Researcher: The target is a galectin from Monodelphis domestica: GQDKVEIHHMDLKQGMTLKLKGKINDDANGFVINLGQSPGNLDLHFNPRFGEKTIVCNSQNGGRWEQEHRDDHVCFSPGTEIKLTVTLEEDEFQVKLPDGHQVKFPNRRKCSHLPYCCVEGGISLTSFKLD

The starting antibody Fv is: VH: EVQLVQSGAEVKKPGASVKVSCKASGYTFTKYFIYWVRQAPGQGLEWIGEINIAVDIRNFNEKFKSRATLTVDTSTSTAYLELSSLRSEDTAVYYCARIPPEQYWGQGTLVTVSS VL: DIQMTQSPSSLSASVGDRVTITCKASQNIFFFLAWFQQKPGKAPKGLIYSADNLKSGVPSRFSGSGSGTDFTLTISSLQPEDFATYYCQQYFSVSLTFGQGTKVEIK

The predicted pose of the binder on its target:
């Protein structure tokens, strides 16, 4: 969709950190950050939903969604620029929110390398860094 | 040491097919894409396609999509490019590579297509 | 497709010279840019990945810089073995695309 950014050859490895900055649209209902091997093969789907007041995380294997995890710590304000930090570890993803709260999600496939990233929905990506 | 070793030169007639092999060593074969690129004499580089071995998914340059087949044999850590319905303009050096993020290139395979 | 434009197309330089080659992308590719070297009749050899990361075994006289749309490869002191054609290549999108190349010749 509109404002969708896809990266197909990202090199996010275990122990590395992905730092994303984006501006949340004034009328946003939520946004999506997907990390994985390809579209339909996601190791982390990270979906803050403003109407539901929750962050939904999941994985996707061959197009099939798996078991949701939810975290109600939504600290995002429409119309602001935010920073998210994603760390890939052997057993889990750690997503650090703007206020320092961490959302954890299991690394179900124990992947050590992620080539795919997609940012879409009510956020416009302004910065993308790996370190 | 990462190495990509390709099969030898081929001479083909128009309408035939060619299959180029690429044996990888020095890394975990299934964790990285294999890319195929060609270079016609005196020309720049042209991406043919890629395979994500971990999930068995392929992407192609639209120009080659109907004629190129990418396969792997994970037991031998070998990738294959098959290009069918060859034309004289397919004469080129064909490379396999592990390009993003670090670049490792095979030595190249010259395919000559002539009547 | 993302167009990659290199400048200059060719240049002549002497051993010891500082050489600068630029590469411009038709849209933001962040840091997803690689540089490689190719000598006649030889396979390409990787130099730089992620815009500014030197590949292991590549001499430190090679460096890369830039992000977004404008990128630079620098050779701080040209050596005899550096006479070659240099290419940039983006890997942001599914479709990989290459610059047209910059031939570095001995003066």
């Amino acid at each position: 969709g509109q404002d969708k950014v896809e990266i197909h050859h990202m090199d996010l490895k275990q122990g590395m950190t992905l730092k994303l900055k984006g501006k949340i649209n004034d009328d946003a209902n939520g946004f999506v950050i997907n990390l994985g091997q390809s579209p339909g093969n996601l190791d982390l789907h990270f979906n803050p939903r403003f109407g539901e007041k929750t962050i939904v995380c999941n994985s996707q294997n061959g197009g099939r969604w798996e078991q949701e995890h939810r975290d109600d710590h939504v600290c995002f304000s429409p119309g602001t620029e935010i920073k998210l930090t994603v760390t890939l570890e052997e057993d889990e993803f750690q997503v650090k929110l703007p206020d320092g709260h961490q959302v954890k999600f299991p690394n179900r496939r124990k992947c050590s390398h992620l080539p795919y990233c997609c940012v879409e929905g009510g956020i416009s990506l302004t910065s993308f860094k790996l370190d | 040491e990462v190495q990509l070793v390709q099969s030898g030169a081929e001479v083909k007639k128009p309408g035939a097919s060619v299959k180029v092999s690429c044996k990888a060593s020095g890394y975990t074969f299934t964790k990285y894409f294999i890319y195929w690129v060609r270079q016609a004499p005196g020309q720049g580089l042209e991406w043919i396609g890629e395979i994500n071995i971990a999930v068995d998914i392929r992407n192609f340059n639209e120009k080659f999509k109907s004629r190129a087949t990418l396969t792997v044999d994970t037991s031998t850590s070998t990738a294959y490019l098959e290009l069918s319905s060859l034309r004289s303009e397919d004469t080129a050096v064909y490379y396999c590579a592990r390009i993003p993020p670090e670049q490792y290139w095979g030595q190249g395979t010259l395919v000559t297509v002539s009547s | 497709d993302i167009q990659m434009t290199q400048s200059p197309s060719s240049l002549s330089a002497s051993v010891g010279d500082r050489v600068t080659i630029t590469c411009k992308a038709s849209q933001n590719i962040f840091f997803f840019l690689a540089w490689f070297q190719q000598k006649p009749g030889k396979a390409p050899k990787g130099l730089i990945y992620s815009a500014d990361n030197l590949k292991s075994g590549v001499p430190s006289r090679f460096s890369g810089s830039g992000s977004g749309t404008d990128f630079t490869l620098t050779i701080s002191s040209l050596q005899p073995e550096d006479f070659a054609t240099y290419y940039c290549q983006q890997y942001f999108s599914v479709s990989l695309t290459f610059g047209q190349g910059t031939k570095v010749e001995i003066k």

Modeller: Every structure and binding effect here is computed by a predictive model, not measured.

Researcher: Numbering runs sequentially along each chain, with H: and L: marking the antibody's heavy and light chains and target residues unprefixed. In CDR-L3, L:L96 rests against the target histidine H9. Is L:L96S an upgrade?

Modeller: No, more of a predicted sidegrade, so the starting design stays. Serine loses that contact, L:Y91 stops packing against H9, and L:S93 loses its backbone hydrogen bond to it. The contacts don't explain why this costs so little.

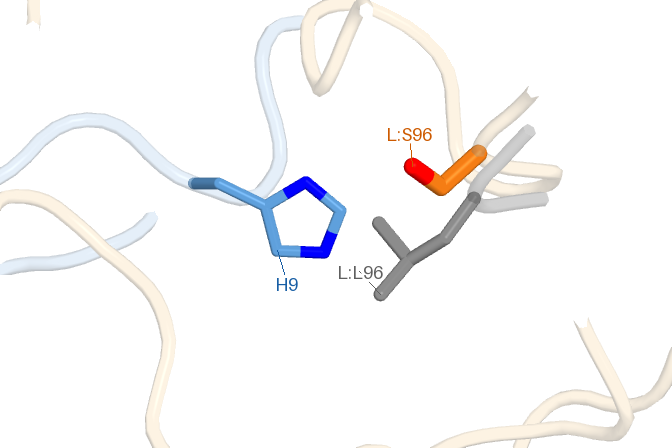
L:L96S beside target H9, with the old side chain gray, the new one orange and the target blue. The close-ups each come from a single predicted structure, whose polar contacts are dashed; some don't hold up in repeat predictions, and the text doesn't count them.

Researcher: H:F33, in CDR-H1, lies against H9 and P115. What's the likely effect of H:F33L?

Modeller: A loss in predicted binding, so phenylalanine stays. Leucine only grazes those residues, although H:Y32 now meets K13. The broad aromatic ring probably fills this space better.

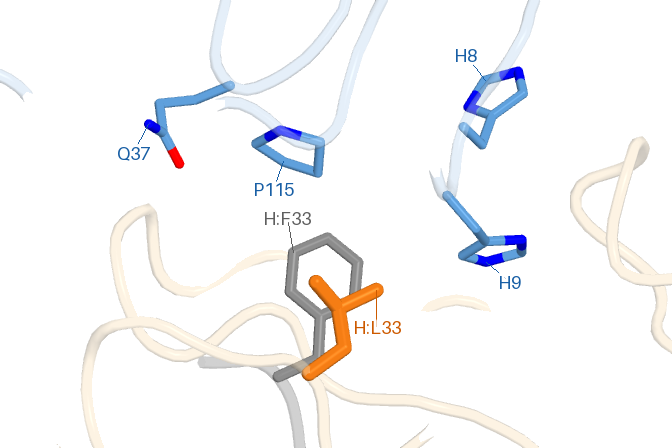
H:F33L with target H8, H9, Q37 and P115.

Researcher: H:Y35, also in CDR-H1, packs against H9 and hydrogen-bonds to it. Is complex formation favoured or disfavoured by H:Y35F?

Modeller: Favoured in the prediction, making this the best design so far. The ring still meets H9 without the bond, and L:F30 gains contact with V5. Perhaps the hydroxyl's bond doesn't repay the cost of shedding its water.

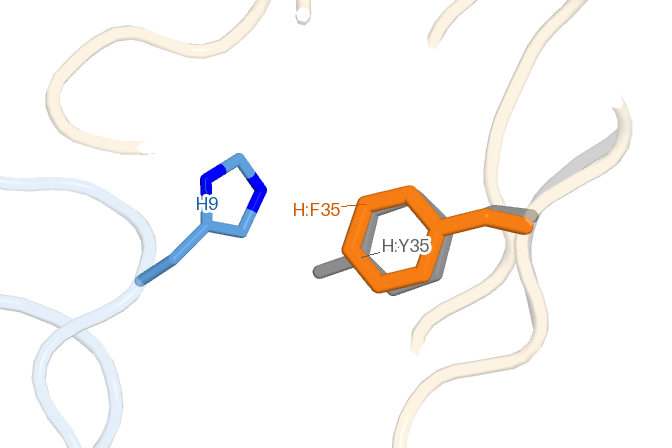
H:Y35F with target H9.

Researcher: H:K31 in CDR-H1 hydrogen-bonds to S112, while H:A54 in CDR-H2 just brushes Q37. Judge the candidate with H:K31D and H:A54K: does binding drop?

Modeller: No, it is predicted to climb, and both edits carry forward. Aspartate only skims S112 and H113, while the new lysine lies against Q37. Its longer reach may help, but neither edit can be credited alone.

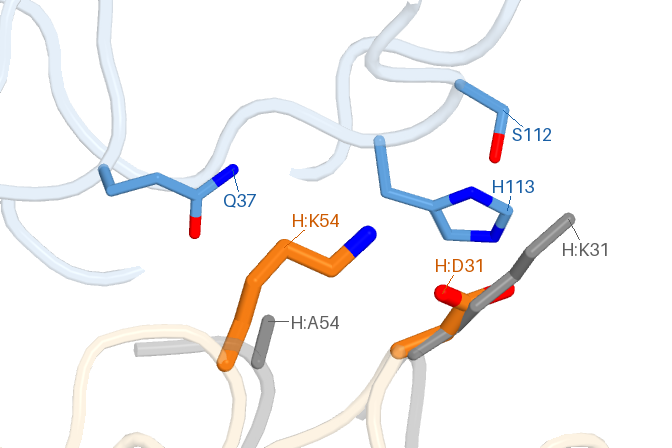
H:K31D and H:A54K with target Q37, S112 and H113.

Researcher: H:E50, in CDR-H2, hydrogen-bonds to H9. Is H:E50G an upgrade?

Modeller: No, a sidegrade as modelled, so glutamate stays. Glycine has no lasting target contact, but H:D31 gains a backbone hydrogen bond to H113, which may compensate.

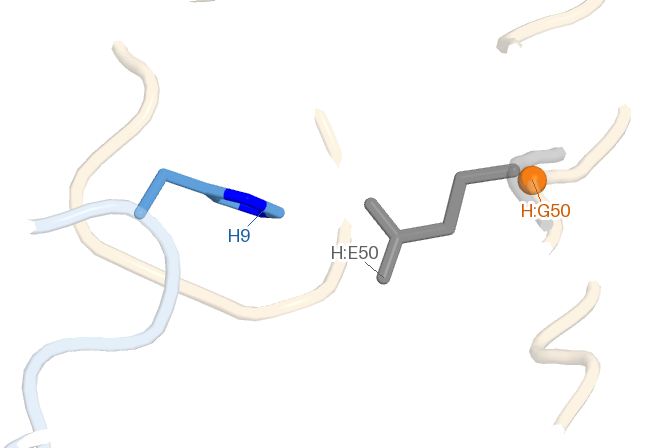
H:E50G with target H9.

Researcher: H:K54 leans on Q37, and the backbone of L:S93 in CDR-L3 bonds to H9. What's the likely effect of H:K54Y with L:S93D?

Modeller: No real change is predicted, and neither is kept. Tyrosine still meets Q37, and aspartate preserves the backbone bond, which needs no particular side chain. That continuity probably explains the tie.

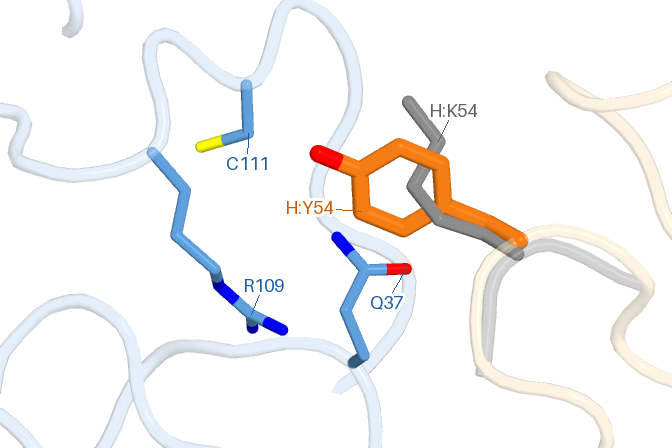
H:K54Y with target Q37, R109 and C111.

Researcher: H:D31 skims S112 and H113, and L:F32 in CDR-L1 nestles against I7, M10 and F128. Do H:D31S and L:F32Y together favour or disfavour the complex?

Modeller: They are predicted to disfavour it, so both are dropped. Serine makes a backbone hydrogen bond to H113, tyrosine keeps the packing and bonds to M10's backbone, and H:P100 reaches D11. However, H:K54 loses its packing against Q37. That loss, or a hydroxyl in a greasy patch, may outweigh the gains, though the edits' effects can't be separated.

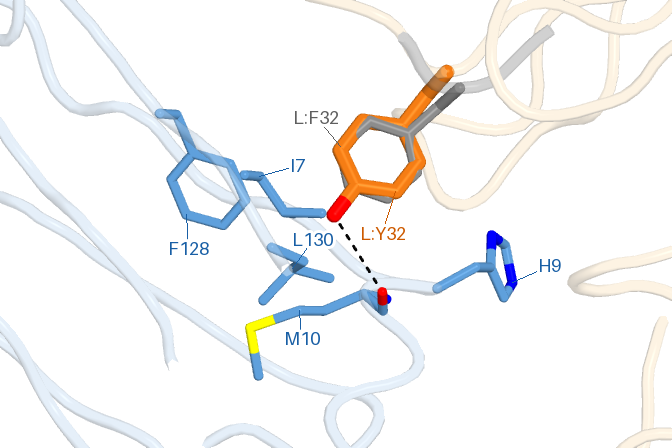
L:F32Y with target I7, H9, M10, F128 and L130.

Researcher: L:V94, in CDR-L3, touches H8. Judge L:V94A: does binding drop?

Modeller: No, computed binding climbs, and this becomes the best design so far. Alanine still touches H8, so the contacts offer no explanation. A smaller side chain may simply fit more comfortably.

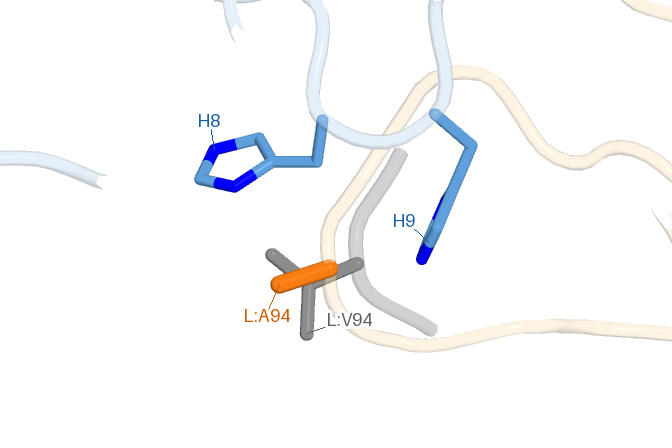
L:V94A with target H8 and H9.

Researcher: H:F33 sits against H9 and P115, and H:N52 in CDR-H2 hydrogen-bonds to Q37's backbone. Is H:F33Y with H:N52G an upgrade?

Modeller: No, a large predicted downgrade, and neither is kept. Tyrosine holds P115 but loses H9, and glycine gives up the Q37 bond. Elsewhere, L:F30 leaves V5 and H:Y32 gains K13. The lost anchors probably matter, but either edit could be responsible.

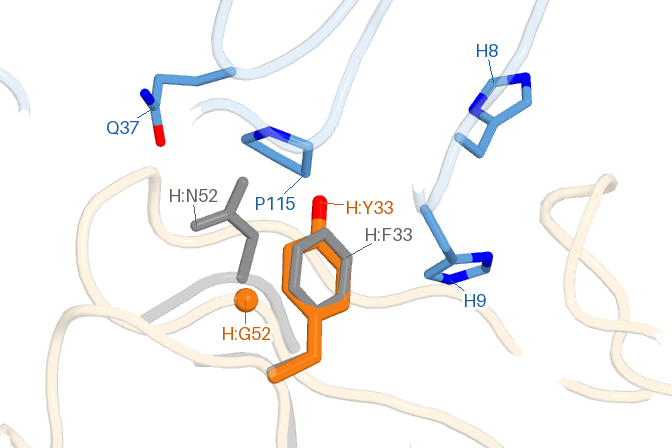
H:F33Y and H:N52G with target H8, H9, Q37 and P115.

Researcher: H:I99, in CDR-H3, has no consistent contact with the target. What's the likely effect of H:I99L?

Modeller: An expected gain in binding, so it joins the best design so far. Leucine settles against H9 as H:F35 loses that contact, and H:P100 meets D11. Branching farther from the backbone seems to let the same bulk reach the histidine.

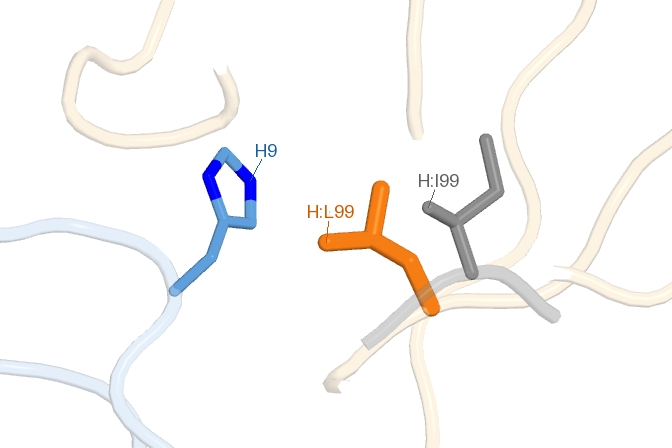
H:I99L with target H9.

Researcher: In the same loop, H:P101 rests on D11. Is complex formation favoured or disfavoured by H:P101L?

Modeller: Strongly disfavoured in the prediction, so proline stays. Leucine keeps D11 and adds a backbone hydrogen bond to it, H:D31 bonds to S112, H:E102 forms a salt bridge with K13, and H:F35 regains H9. Yet H:L99 loses H9 and L:F30 loses F128. The larger side chain may shift the loop, disturbing packing that matters more than the added polar contacts.

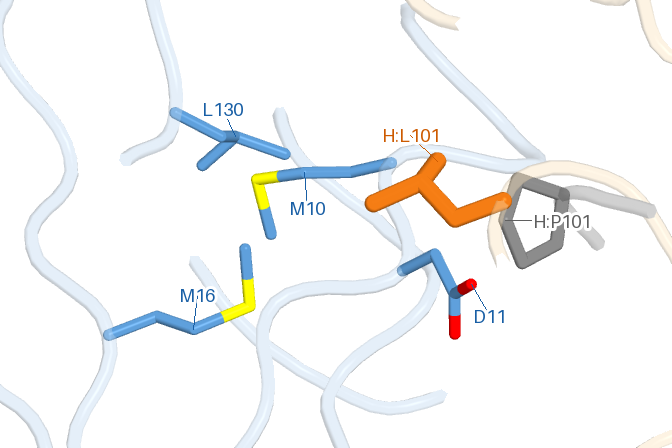
H:P101L with target M10, D11, M16 and L130.

Researcher: Neither L:L33 in CDR-L1 nor L:N53 in CDR-L2 reliably touches the target. Judge L:L33V with L:N53K: does binding drop?

Modeller: No, modelled binding holds steady, and the pair is set aside. The replacements don't engage the target either, which probably explains it.

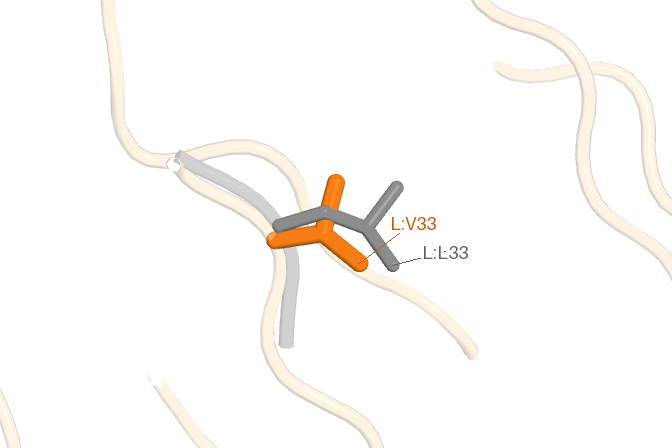
L:L33V, with no target residue close enough to draw.

Researcher: Return to H:P101, lying against D11. Is H:P101G an upgrade?

Modeller: No, a predicted sidegrade, so proline remains. Glycine hardly reaches D11, while H:P100 picks up M10. This suggests that leucine's trouble comes from its bulk more than from losing proline's rigidity.

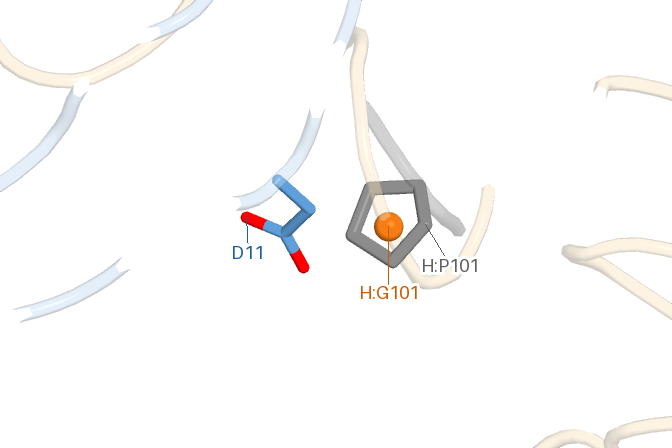
H:P101G with target D11.

Researcher: L:N53 makes no stable target contact. What's the likely effect of L:N53K alone?

Modeller: Likely no real change in computed binding, and it isn't kept. Lysine finds no partner either, so its charge presumably adds little.

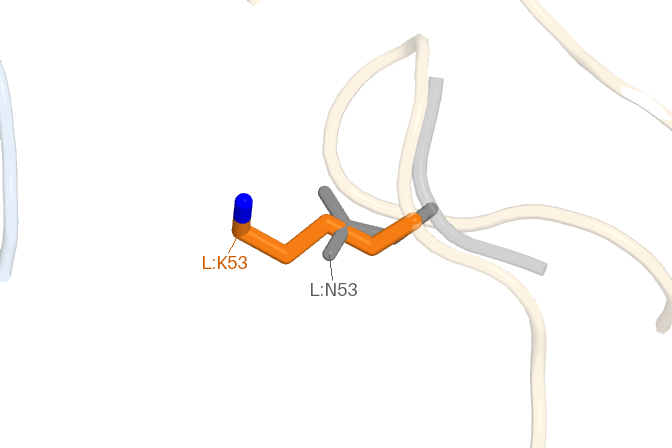
L:N53K, with no target residue near enough to show.

Researcher: Which candidate is best overall?

Modeller: The one carrying H:K31D, H:Y35F, H:A54K, H:I99L and L:V94A. It is predicted to bind far better than the start, with a confidently modelled interface: VH: EVQLVQSGAEVKKPGASVKVSCKASGYTFTDYFIFWVRQAPGQGLEWIGEINIKVDIRNFNEKFKSRATLTVDTSTSTAYLELSSLRSEDTAVYYCARLPPEQYWGQGTLVTVSS VL: DIQMTQSPSSLSASVGDRVTITCKASQNIFFFLAWFQQKPGKAPKGLIYSADNLKSGVPSRFSGSGSGTDFTLTISSLQPEDFATYYCQQYFSASLTFGQGTKVEIK

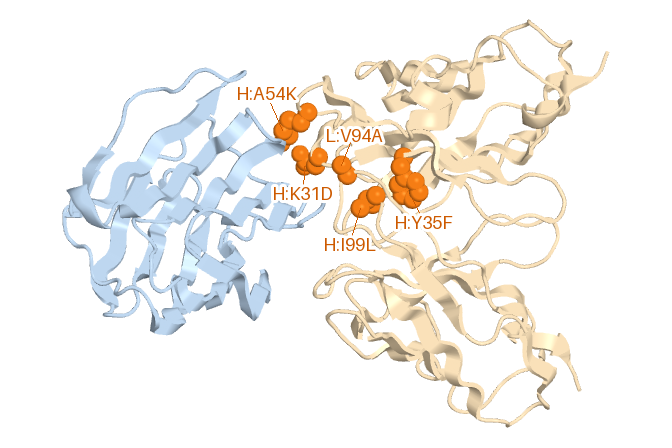
The whole final complex, with the target pale blue, the binder pale orange and side chains that differ from the start as orange spheres.

Researcher: What does this target want from a binder?

Modeller: The predictions favour a snug enclosure around H9, built from H:F33, H:L99, H:P100 and L:Y91. Phenylalanine beats leucine at H:33, and leucine beats isoleucine at H:99. Side-chain hydrogen bonds to H9 look dispensable: H:35 does better without its hydroxyl, and H:50 tolerates glycine. The backbone of L:91 to L:93 bonds to H8 and H9, with a small alanine preferred next door at L:94.

L:F30, L:F31, L:F32 and L:F92 cover the hydrophobic surface of V5, I7, M10, L125, F128 and L130. At Q37, the favoured design keeps asparagine's bond from H:52, valine at H:55 and a long side chain at H:54, introduced together with aspartate at H:31.

The predictions argue against leucine's bulk at H:101, and against the pairs H:F33Y with H:N52G and H:D31S with L:F32Y. Extra hydrogen bonds don't guarantee better predicted binding here, especially when existing packing is lost.